Mutations in a nanobody designed against an EfeO-type cupredoxin-like protein

The target is an EfeO-type cupredoxin-like domain-containing protein from Streptomyces.

Target sequence: MAPATPGAPVASNGVAIAGFAFSPSTLTVSKGTTVTWVNEDRAPHTVTGAGGLNSPVLRGGDSYSFTFHSAGTFSYGCDIHSFMHGTVVVK

Starting nanobody, numbered sequentially along the chain: EVQLVESGGGVVQPGGSLRLSCAASGFTFDDYIMYWYRQAAGIERELIASILDDGSAWYVDSVKGRFTISRDNSENTMYLQMNSLRAEDTGLYYCARDDFLGGNRGDYKEYWGQGTLVTVSS

Predicted complex (target, then binder):
Amino acid sequence: MAPATPGAPVASNGVAIAGFAFSPSTLTVSKGTTVTWVNEDRAPHTVTGAGGLNSPVLRGGDSYSFTFHSAGTFSYGCDIHSFMHGTVVVK
Amino acid sequence: EVQLVESGGGVVQPGGSLRLSCAASGFTFDDYIMYWYRQAAGIERELIASILDDGSAWYVDSVKGRFTISRDNSENTMYLQMNSLRAEDTGLYYCARDDFLGGNRGDYKEYWGQGTLVTVSS
């Protein structure tokens, strides 16, 4: 099986929460970038994880923004739906 | 017809316990993520617990360690065991269905009747 193709750098600084998943699952940004999550599901979700990611419960249509000031790899997920995972890579 | 019927509420002293039930019909219960919400007077409805189709549970911090969500898929019923009740737990308790299998593709509806009232009297 061929390895997965690495993702191109994302021009948009957005992550959609749809179908109980974060899209893209890995987002690469530069330092100082503000990333915005938008919950496109009707179900509630959170964005919780490393680097201080700690959203309130996001109802359908709600958004959450966070500015990454330090380089690193920041894993996160949804506290409500523990199978959901995402990563922000800050260079 | 999707129906969710809450029951088991009542008046209880602080430190007491209650067990709420949510009887489901009109859909394949096993396939869905289910929620408990509560609503105190004058406040927006608060999500307090969820249970995945595989039984994995999540709780808001204010009820962690005191409340236990569970489901019996053979009886199409979800439960909320509430222990160590406090005055701030007073409110109407509603169950809701999540459309996990379809994500935003399905019908996430707030199917609840009148709710079941929990009163924790000081």
């Amino acid at each position: 099986m061929a390895p997965a193709t690495p993702g191109a750098p994302v021009a948009s600084n957005g992550v959609a929460i749809a179908g109980f998943a974060f899209s893209p699952s890995t987002l690469t940004v530069s330092k100082g970038t503000t990333v915005t999550w938008v919950n496109e599901d009707r179900a509630p979700h959170t964005v919780t994880g490393a680097g201080g990611l700690n959203s309130p419960v996001l109802r359908g249509g709600d958004s959450y923004s966070f500015t990454f000031h330090s380089a690193g790899t920041f894993s996160y997920g949804c506290d409500i739906h523990s199978f959901m995972h995402g990563t922000v890579v800050v260079k | 017809e999707v129906q969710l019927v809450e029951s088991g509420g009542g008046v209880v002293q602080p430190g007491g316990s209650l067990r709420l039930s949510c009887a489901a019909s009109g859909f394949t219960f096993d396939d869905y993520i289910m929620y408990w919400y509560r609503q105190a007077a004058g406040i927006e409805r608060e999500l307090i617990a969820s249970i995945l189709d595989d039984g994995s549970a999540w709780y808001v911090d204010s009820v962690k360690g005191r409340f236990t969500i569970s489901r019996d898929n053979s009886e199409n019923t979800m439960y909320l065991q509430m222990n160590s009740l406090r005055a701030e737990d007073t409110g109407l308790y509603y169950c809701a269905r999540d459309d996990f299998l379809g994500g935003n593709r399905g019908d996430y509806k707030e199917y609840w009747g009148q709710g079941t009232l929990v009163t924790v009297s000081s």

All structures and binding effects described here are computed, not measured.

The first mutant combines Asp98Leu and Asn104Ser in CDR3. Asp98 lies against target Phe20, while Asn104 makes no lasting contact. Predicted affinity increases, and this mutant becomes the parent sequence. Leu98 rests on target Ala43, and Ser104 stays off the interface. Removing a charge from a nonpolar patch probably helps, although the two mutations are not tested separately.

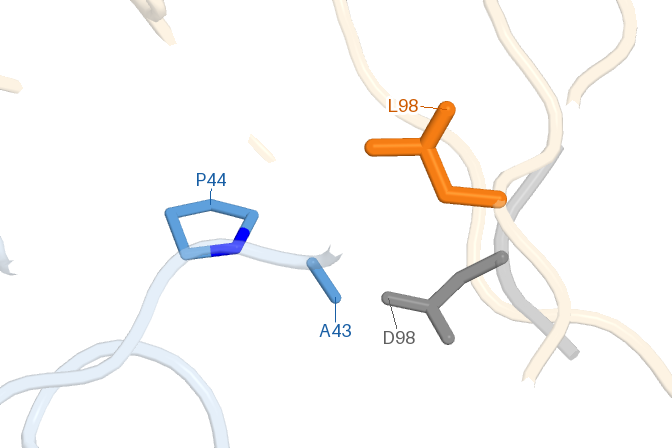
Asp98Leu beside target Ala43 and Pro44, with the old side chain gray, the new one orange and target residues blue. Only one of the repeated predictions is pictured each time, with dashes for its possible hydrogen bonds; the discussion ignores those that don't recur across predictions.

Arg105Gln and Glu110Tyr replace two charged CDR3 residues. Arg105 only grazes target Glu40, whereas Glu110 lies along target Arg42 and forms a salt bridge with it. Computed binding goes down sharply, and both mutations are dropped. No reliable binding pose emerges, plausibly because tyrosine cannot balance the charge of target Arg42.

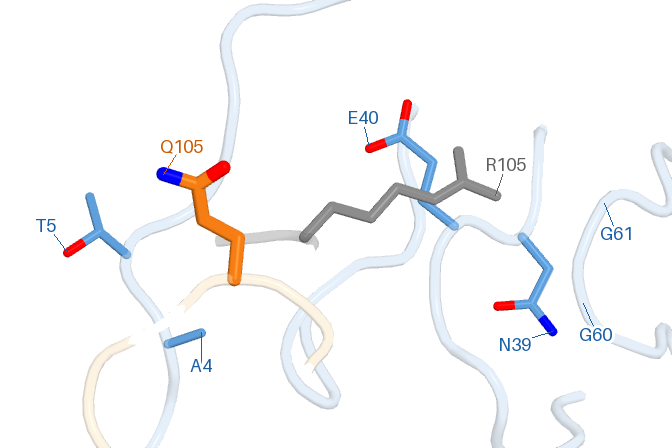
Arg105Gln near target Asn39, Glu40 and Gly60.

Trp58Leu is paired with Arg105Asn. In CDR2, Trp58 covers target Val57, Asp79 and Ile80, while Arg105 just reaches target Glu40. The pair is predicted to destabilize the complex and is not kept. The new contacts are uncertain, but leucine may be too small to replace the broad indole ring.

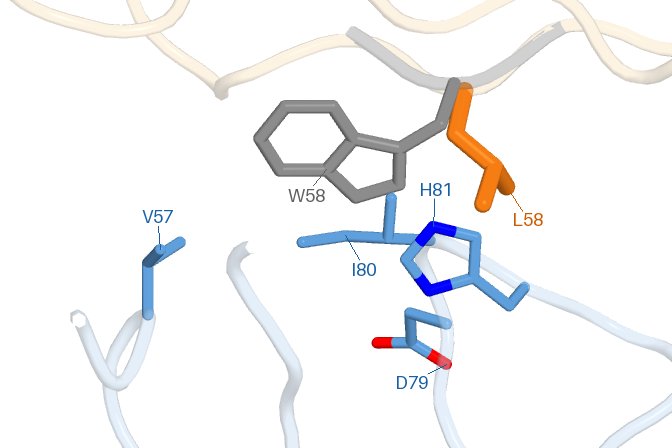
Trp58Leu with target Val57, Asp79 and Ile80.

Trp58Ile replaces the same tryptophan, and the accompanying Phe100Arg changes a CDR3 ring that sits on target Gly19 and Phe20. This mutant is expected to be a weaker binder and is set aside. Its placement is unclear; losing aromatic surface at either position could be responsible.

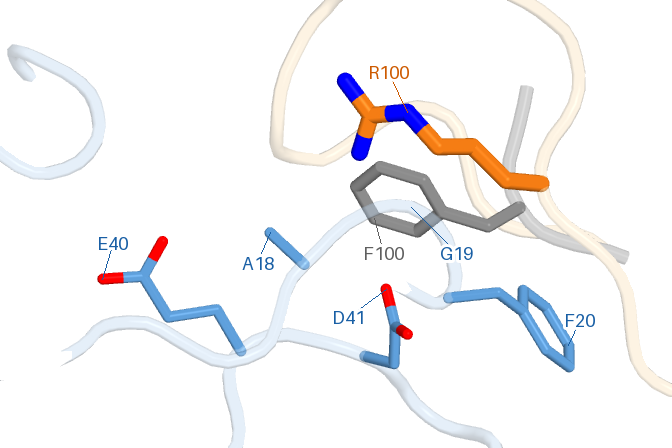
Phe100Arg near target Gly19, Phe20 and Asp41.

Tyr108His and Glu110Met alter two CDR3 residues that both touch target Arg42. The result is a large predicted loss, so the parent sequence stands. No dependable complex is modelled. Methionine has roughly the reach of glutamate without its charge, which again suggests that the salt bridge matters.

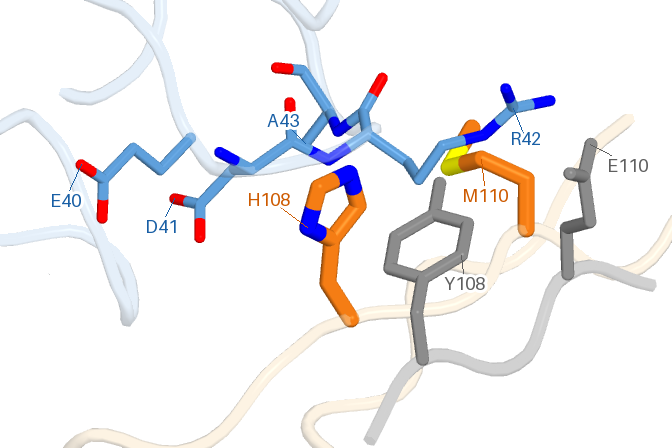
Tyr108His and Glu110Met around target Asp41 and Arg42.

Tyr35Trp comes with Arg105Ser. Tyr35, in CDR1, contacts target Pro44 and hydrogen-bonds to target His81, while Arg105 brushes target Glu40. Predicted affinity decreases steeply, and neither mutation is retained. The pose is unresolved, but tryptophan is bulkier and lacks the hydroxyl, so it could spoil both the fit and the hydrogen bond.

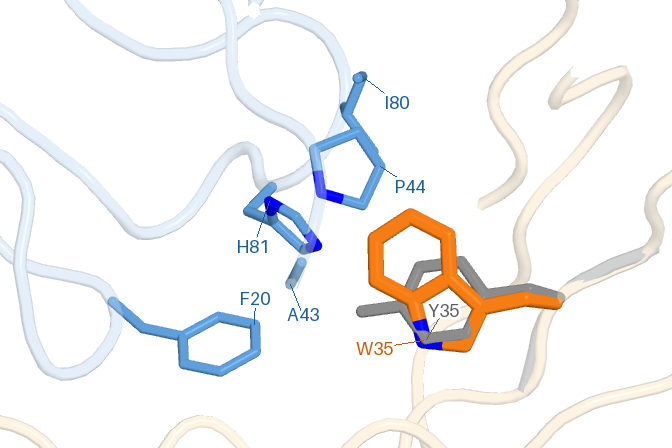
Tyr35Trp beside target Pro44, Ile80 and His81.

Leu52Tyr and Trp58Tyr place two tyrosines in CDR2, where Leu52 meets target Phe83 and Trp58 spans target Val57, Asp79 and Ile80. They are predicted to destabilize the complex greatly and are discarded. Without a trustworthy pose, crowding at position 52 and reduced coverage at 58 both remain possible causes.

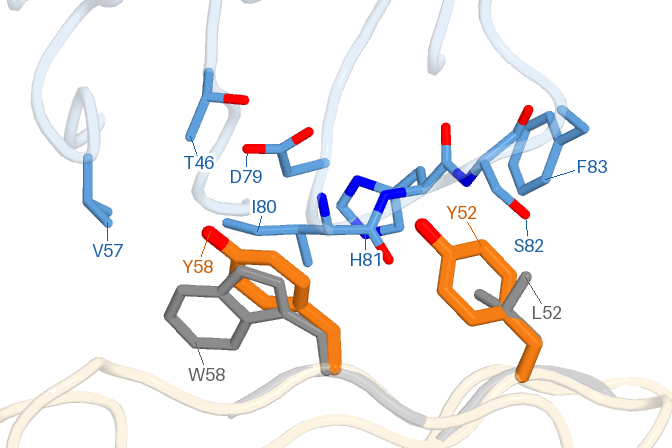
Leu52Tyr and Trp58Tyr with target Val57, Ile80 and Phe83.

Leu98Phe enlarges the residue on target Ala43, while Glu110Ser shortens the partner of target Arg42. Computed binding goes down markedly, leaving the parent sequence unchanged. The new contacts cannot be assigned. Loss of the salt bridge may be enough to explain the result, so little can be concluded about a ring at position 98.

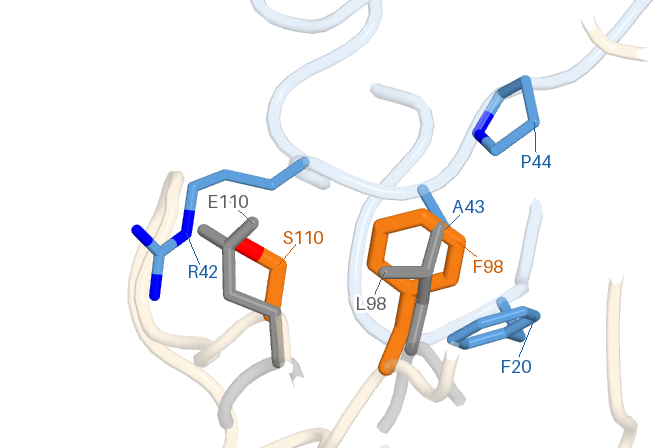
Leu98Phe and Glu110Ser near target Arg42, Ala43 and Pro44.

Trp58Arg and Phe100Met exchange rings for flexible chains, the former at target Val57, Asp79 and Ile80, the latter at target Gly19 and Phe20. A predicted loss follows, and the mutant is dropped. Its geometry is uncertain. Arginine could in principle pair with target Asp79, but any such benefit apparently fails to offset the missing rings.

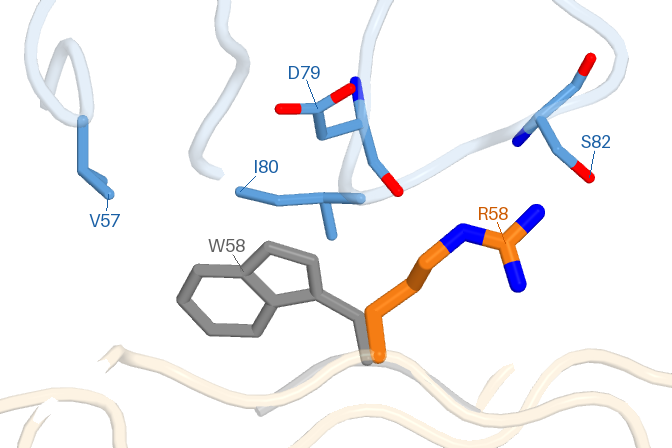
Trp58Arg beside target Val57, Asp79 and Ile80.

Tyr108Phe and Glu110Tyr remove a hydroxyl and a charge from residues that contact target Arg42. The mutant is expected to be a much weaker binder and is not carried forward. It has no convincing pose. Since the change at 108 is conservative, the lost glutamate is the likelier cause.

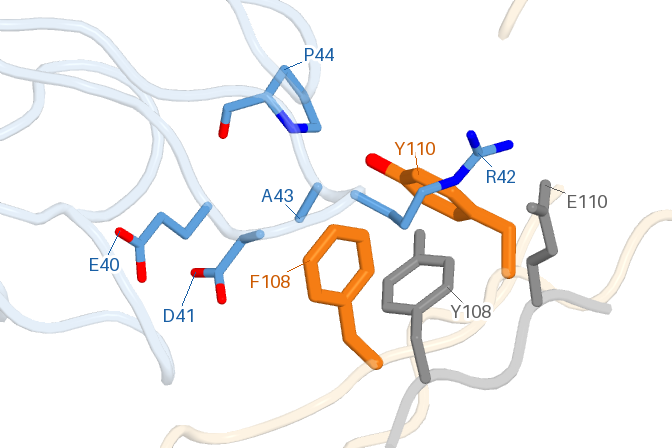
Tyr108Phe and Glu110Tyr with target Asp41, Arg42 and Ala43.

Ser50Asp, in CDR2, and Arg105Gln change residues in marginal contact with target Ile80 and Glu40, respectively. Predicted affinity decreases greatly, and the parent sequence is retained. No clear pose is obtained, and such light contacts do not explain the size of the effect. Burying a carboxylate near target Ile80 is one possible cost.

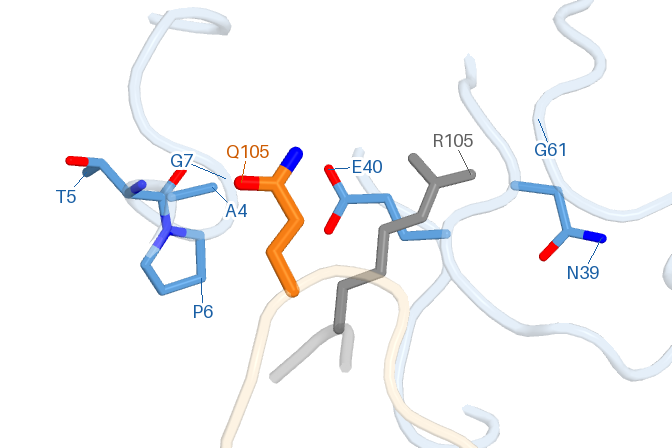
Arg105Gln with target Asn39, Glu40 and Gly61.

Ile33Val trims a CDR1 residue touching target Phe83, and Leu98Tyr enlarges the one on target Ala43. Computed binding goes up substantially, and both mutations enter the parent sequence. Val33 now lies against target His81, while Tyr98 extends across target Arg42, Ala43 and Pro44. The ring's wider coverage of this loop is a likely contributor, though the smaller valine may also help the surfaces settle together.

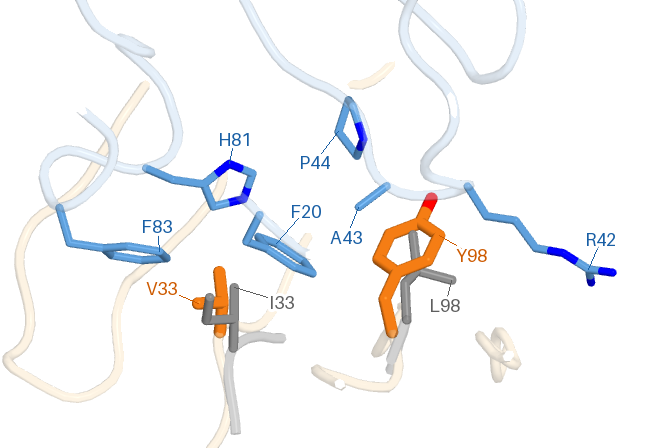
Ile33Val and Leu98Tyr with target Arg42, Ala43, Pro44 and His81.

Leu101Tyr is combined with Glu110Tyr in CDR3. Leu101 scarcely reaches target Gly19, and Glu110 still pairs with target Arg42. The mutant shows a large predicted loss and is set aside. Its contacts are undetermined, but every mutant lacking Glu110 has fared similarly whatever its second mutation, which points to the salt bridge.

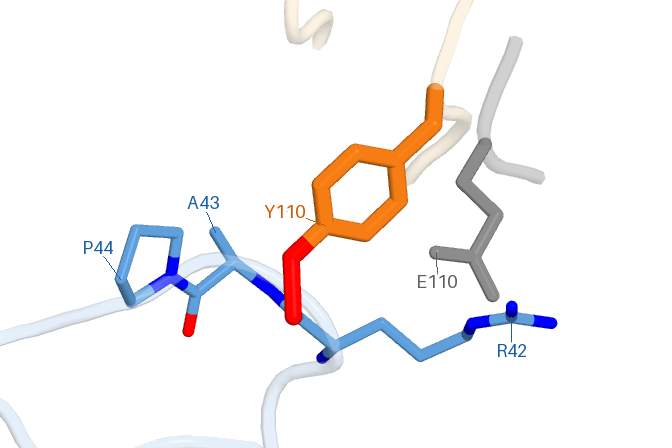
Glu110Tyr beside target Arg42, Ala43 and Pro44.

Tyr108Glu and Lys109Gln change adjacent CDR3 residues. In the current parent sequence, Tyr108 rests on target Gly19 and Asp41, and Lys109 has no persistent partner. The pair is predicted to stabilize the complex and is carried forward. Glu108 contacts target Asp41 and Arg42 and forms hydrogen bonds with Arg42 that involve backbone atoms, while Gln109 remains free. These bonds may outweigh repulsion from the nearby target Asp41, and removing the lysine's charge may also suit the region around target Arg42.

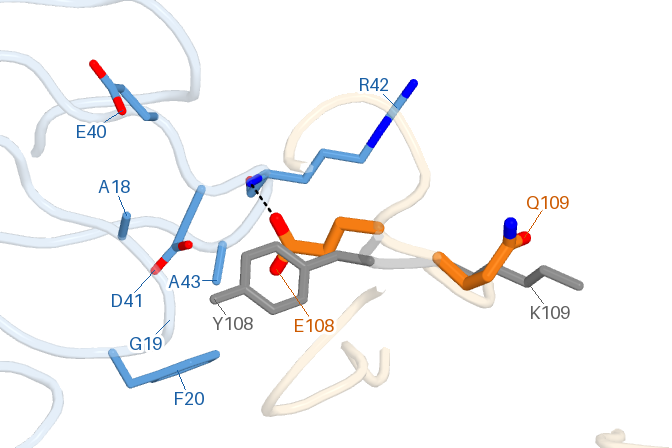
Tyr108Glu and Lys109Gln near target Gly19, Asp41 and Arg42.

Trp58Ile removes the ring over target Val57, Asp79 and Ile80, and Glu108Gln neutralizes the residue hydrogen-bonded to target Arg42. Computed binding goes down steeply, so neither is kept. The mutant cannot be placed reliably. Glutamine can still form hydrogen bonds, which casts suspicion on the lost tryptophan, although the charge at 108 may count too.

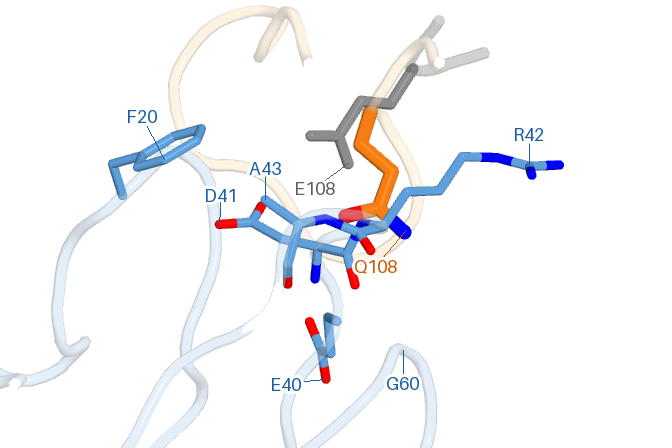
Glu108Gln with target Glu40, Asp41 and Arg42.

Leu52Asp is made together with Arg105Gly. By this stage Leu52 contacts target His81 and Phe83, and Arg105 forms a salt bridge with target Glu40. Predicted affinity decreases, and the parent sequence stays. Asp52 only skims target Ser82 and Gly105 has no stable contact, although binder Phe100 picks up target Phe83. That addition seems insufficient to replace a nonpolar contact and a charge pair.

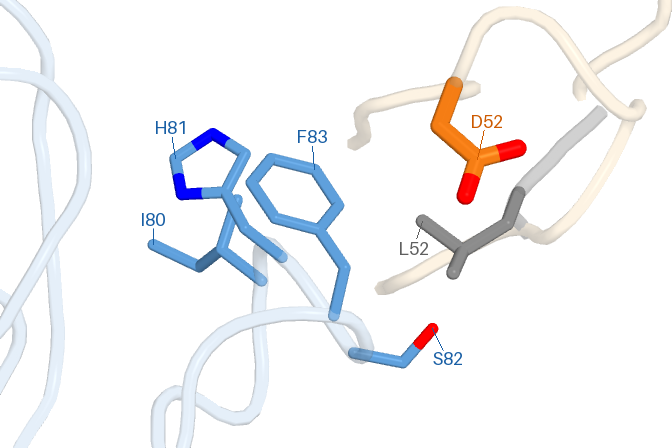
Leu52Asp beside target His81, Ser82 and Phe83.

Leu52Val and Trp58Tyr shrink the CDR2 side chains lying on target His81 and Phe83 and on target Val57, Asp79 and Ile80, respectively. A much weaker binder is expected, and the mutant is discarded. No credible pose is found. Both mutations keep the general character of the residue, suggesting that size and shape matter at one or both sites.

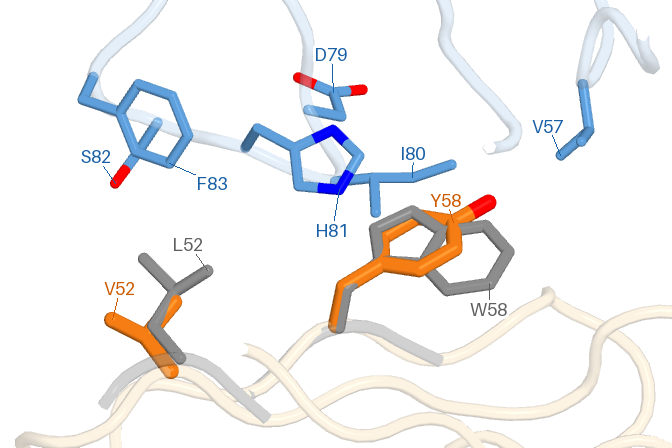
Leu52Val and Trp58Tyr with target Val57, Ile80, His81 and Phe83.

Val33Ile restores the original residue next to target His81, while Arg105Tyr replaces the partner of target Glu40. The outcome is a predicted loss, and neither is adopted. Ile33 touches target His81 and Phe83, and Tyr105 lies against target Arg42 and Gly60. The added packing probably does not repay the broken salt bridge, though isoleucine may carry its own cost.

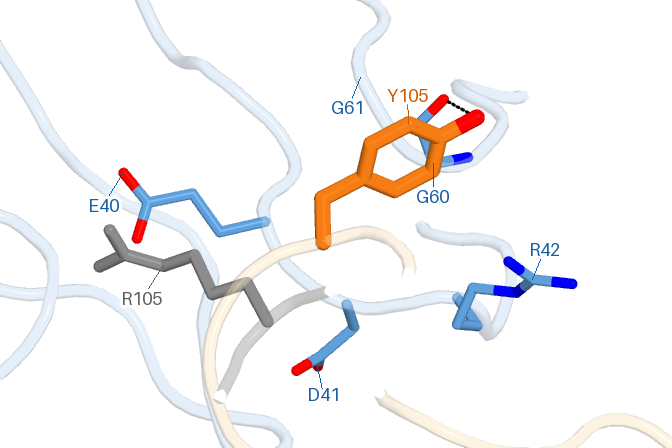
Arg105Tyr near target Glu40, Arg42 and Gly60.

Leu52Asp and Arg105Tyr together replace the leucine on target His81 and Phe83 and the arginine paired with target Glu40. They are predicted to destabilize the complex and are not retained. Asp52 makes only glancing contact with target Ser82, as does Tyr105 with target Glu40, Asp41 and Arg42. Neither appears to substitute for the interaction it removes.

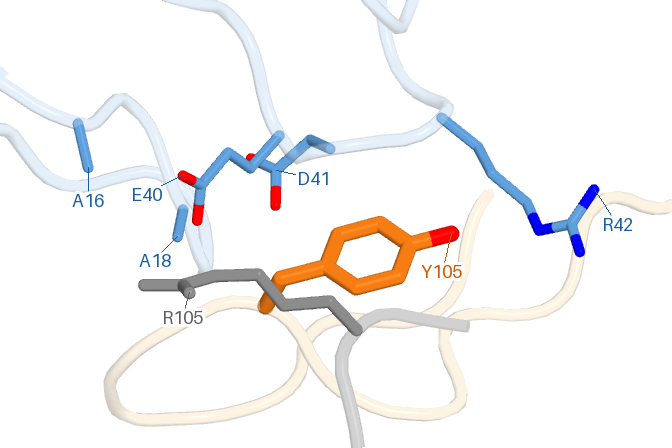
Arg105Tyr with target Glu40, Asp41 and Arg42.

The best design overall carries Ile33Val, Asp98Tyr, Asn104Ser, Tyr108Glu and Lys109Gln. It shows a large predicted gain over the starting nanobody, and its interface is modelled with confidence.

Final sequence: EVQLVESGGGVVQPGGSLRLSCAASGFTFDDYVMYWYRQAAGIERELIASILDDGSAWYVDSVKGRFTISRDNSENTMYLQMNSLRAEDTGLYYCARYDFLGGSRGDEQEYWGQGTLVTVSS

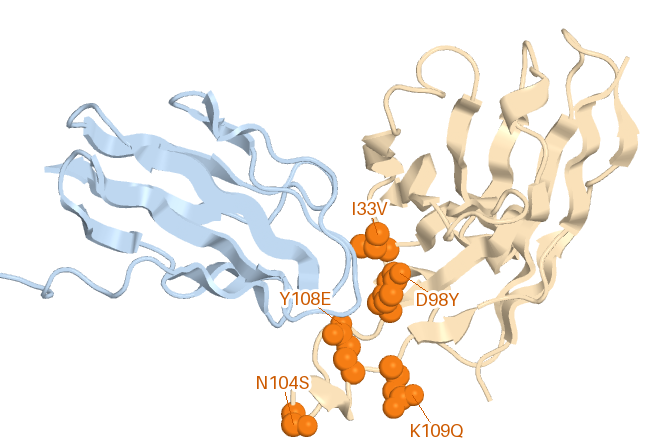
The final complex, with the target pale blue, the binder pale orange and side chains that differ from the start as orange spheres.

The predictions favor a binder that engages the target loop from Glu40 to Pro44 with both charge and packing. The most consistent signal is for glutamate at binder position 110, paired with target Arg42. Alongside it, the favored design has tyrosine at 98 across target Arg42 to Pro44, glutamate at 108 hydrogen-bonded to target Arg42, and arginine at 105 opposite target Glu40.

Elsewhere, the predictions favor closely fitted nonpolar and aromatic side chains: Trp58 over target Val57, Asp79 and Ile80, Leu52 on target His81 and Phe83, a compact Val33 and a hydrogen-bonding Tyr35 at target His81, and Phe100 on target Phe20. In the nanobody framework, Glu44 pairs with target Arg59 and Leu47 contacts target Pro44 and Ile80, but neither is varied.

The changes to avoid, on these predictions, are removing the charge at 110 or 105, replacing Trp58 or Phe100, enlarging Tyr35, resizing Leu52, and placing aspartate at 50 or 52. Because every mutant carries two mutations, each single-position preference is an inference, firmest for Glu110 and Trp58, where the predicted loss recurs with different accompanying mutations.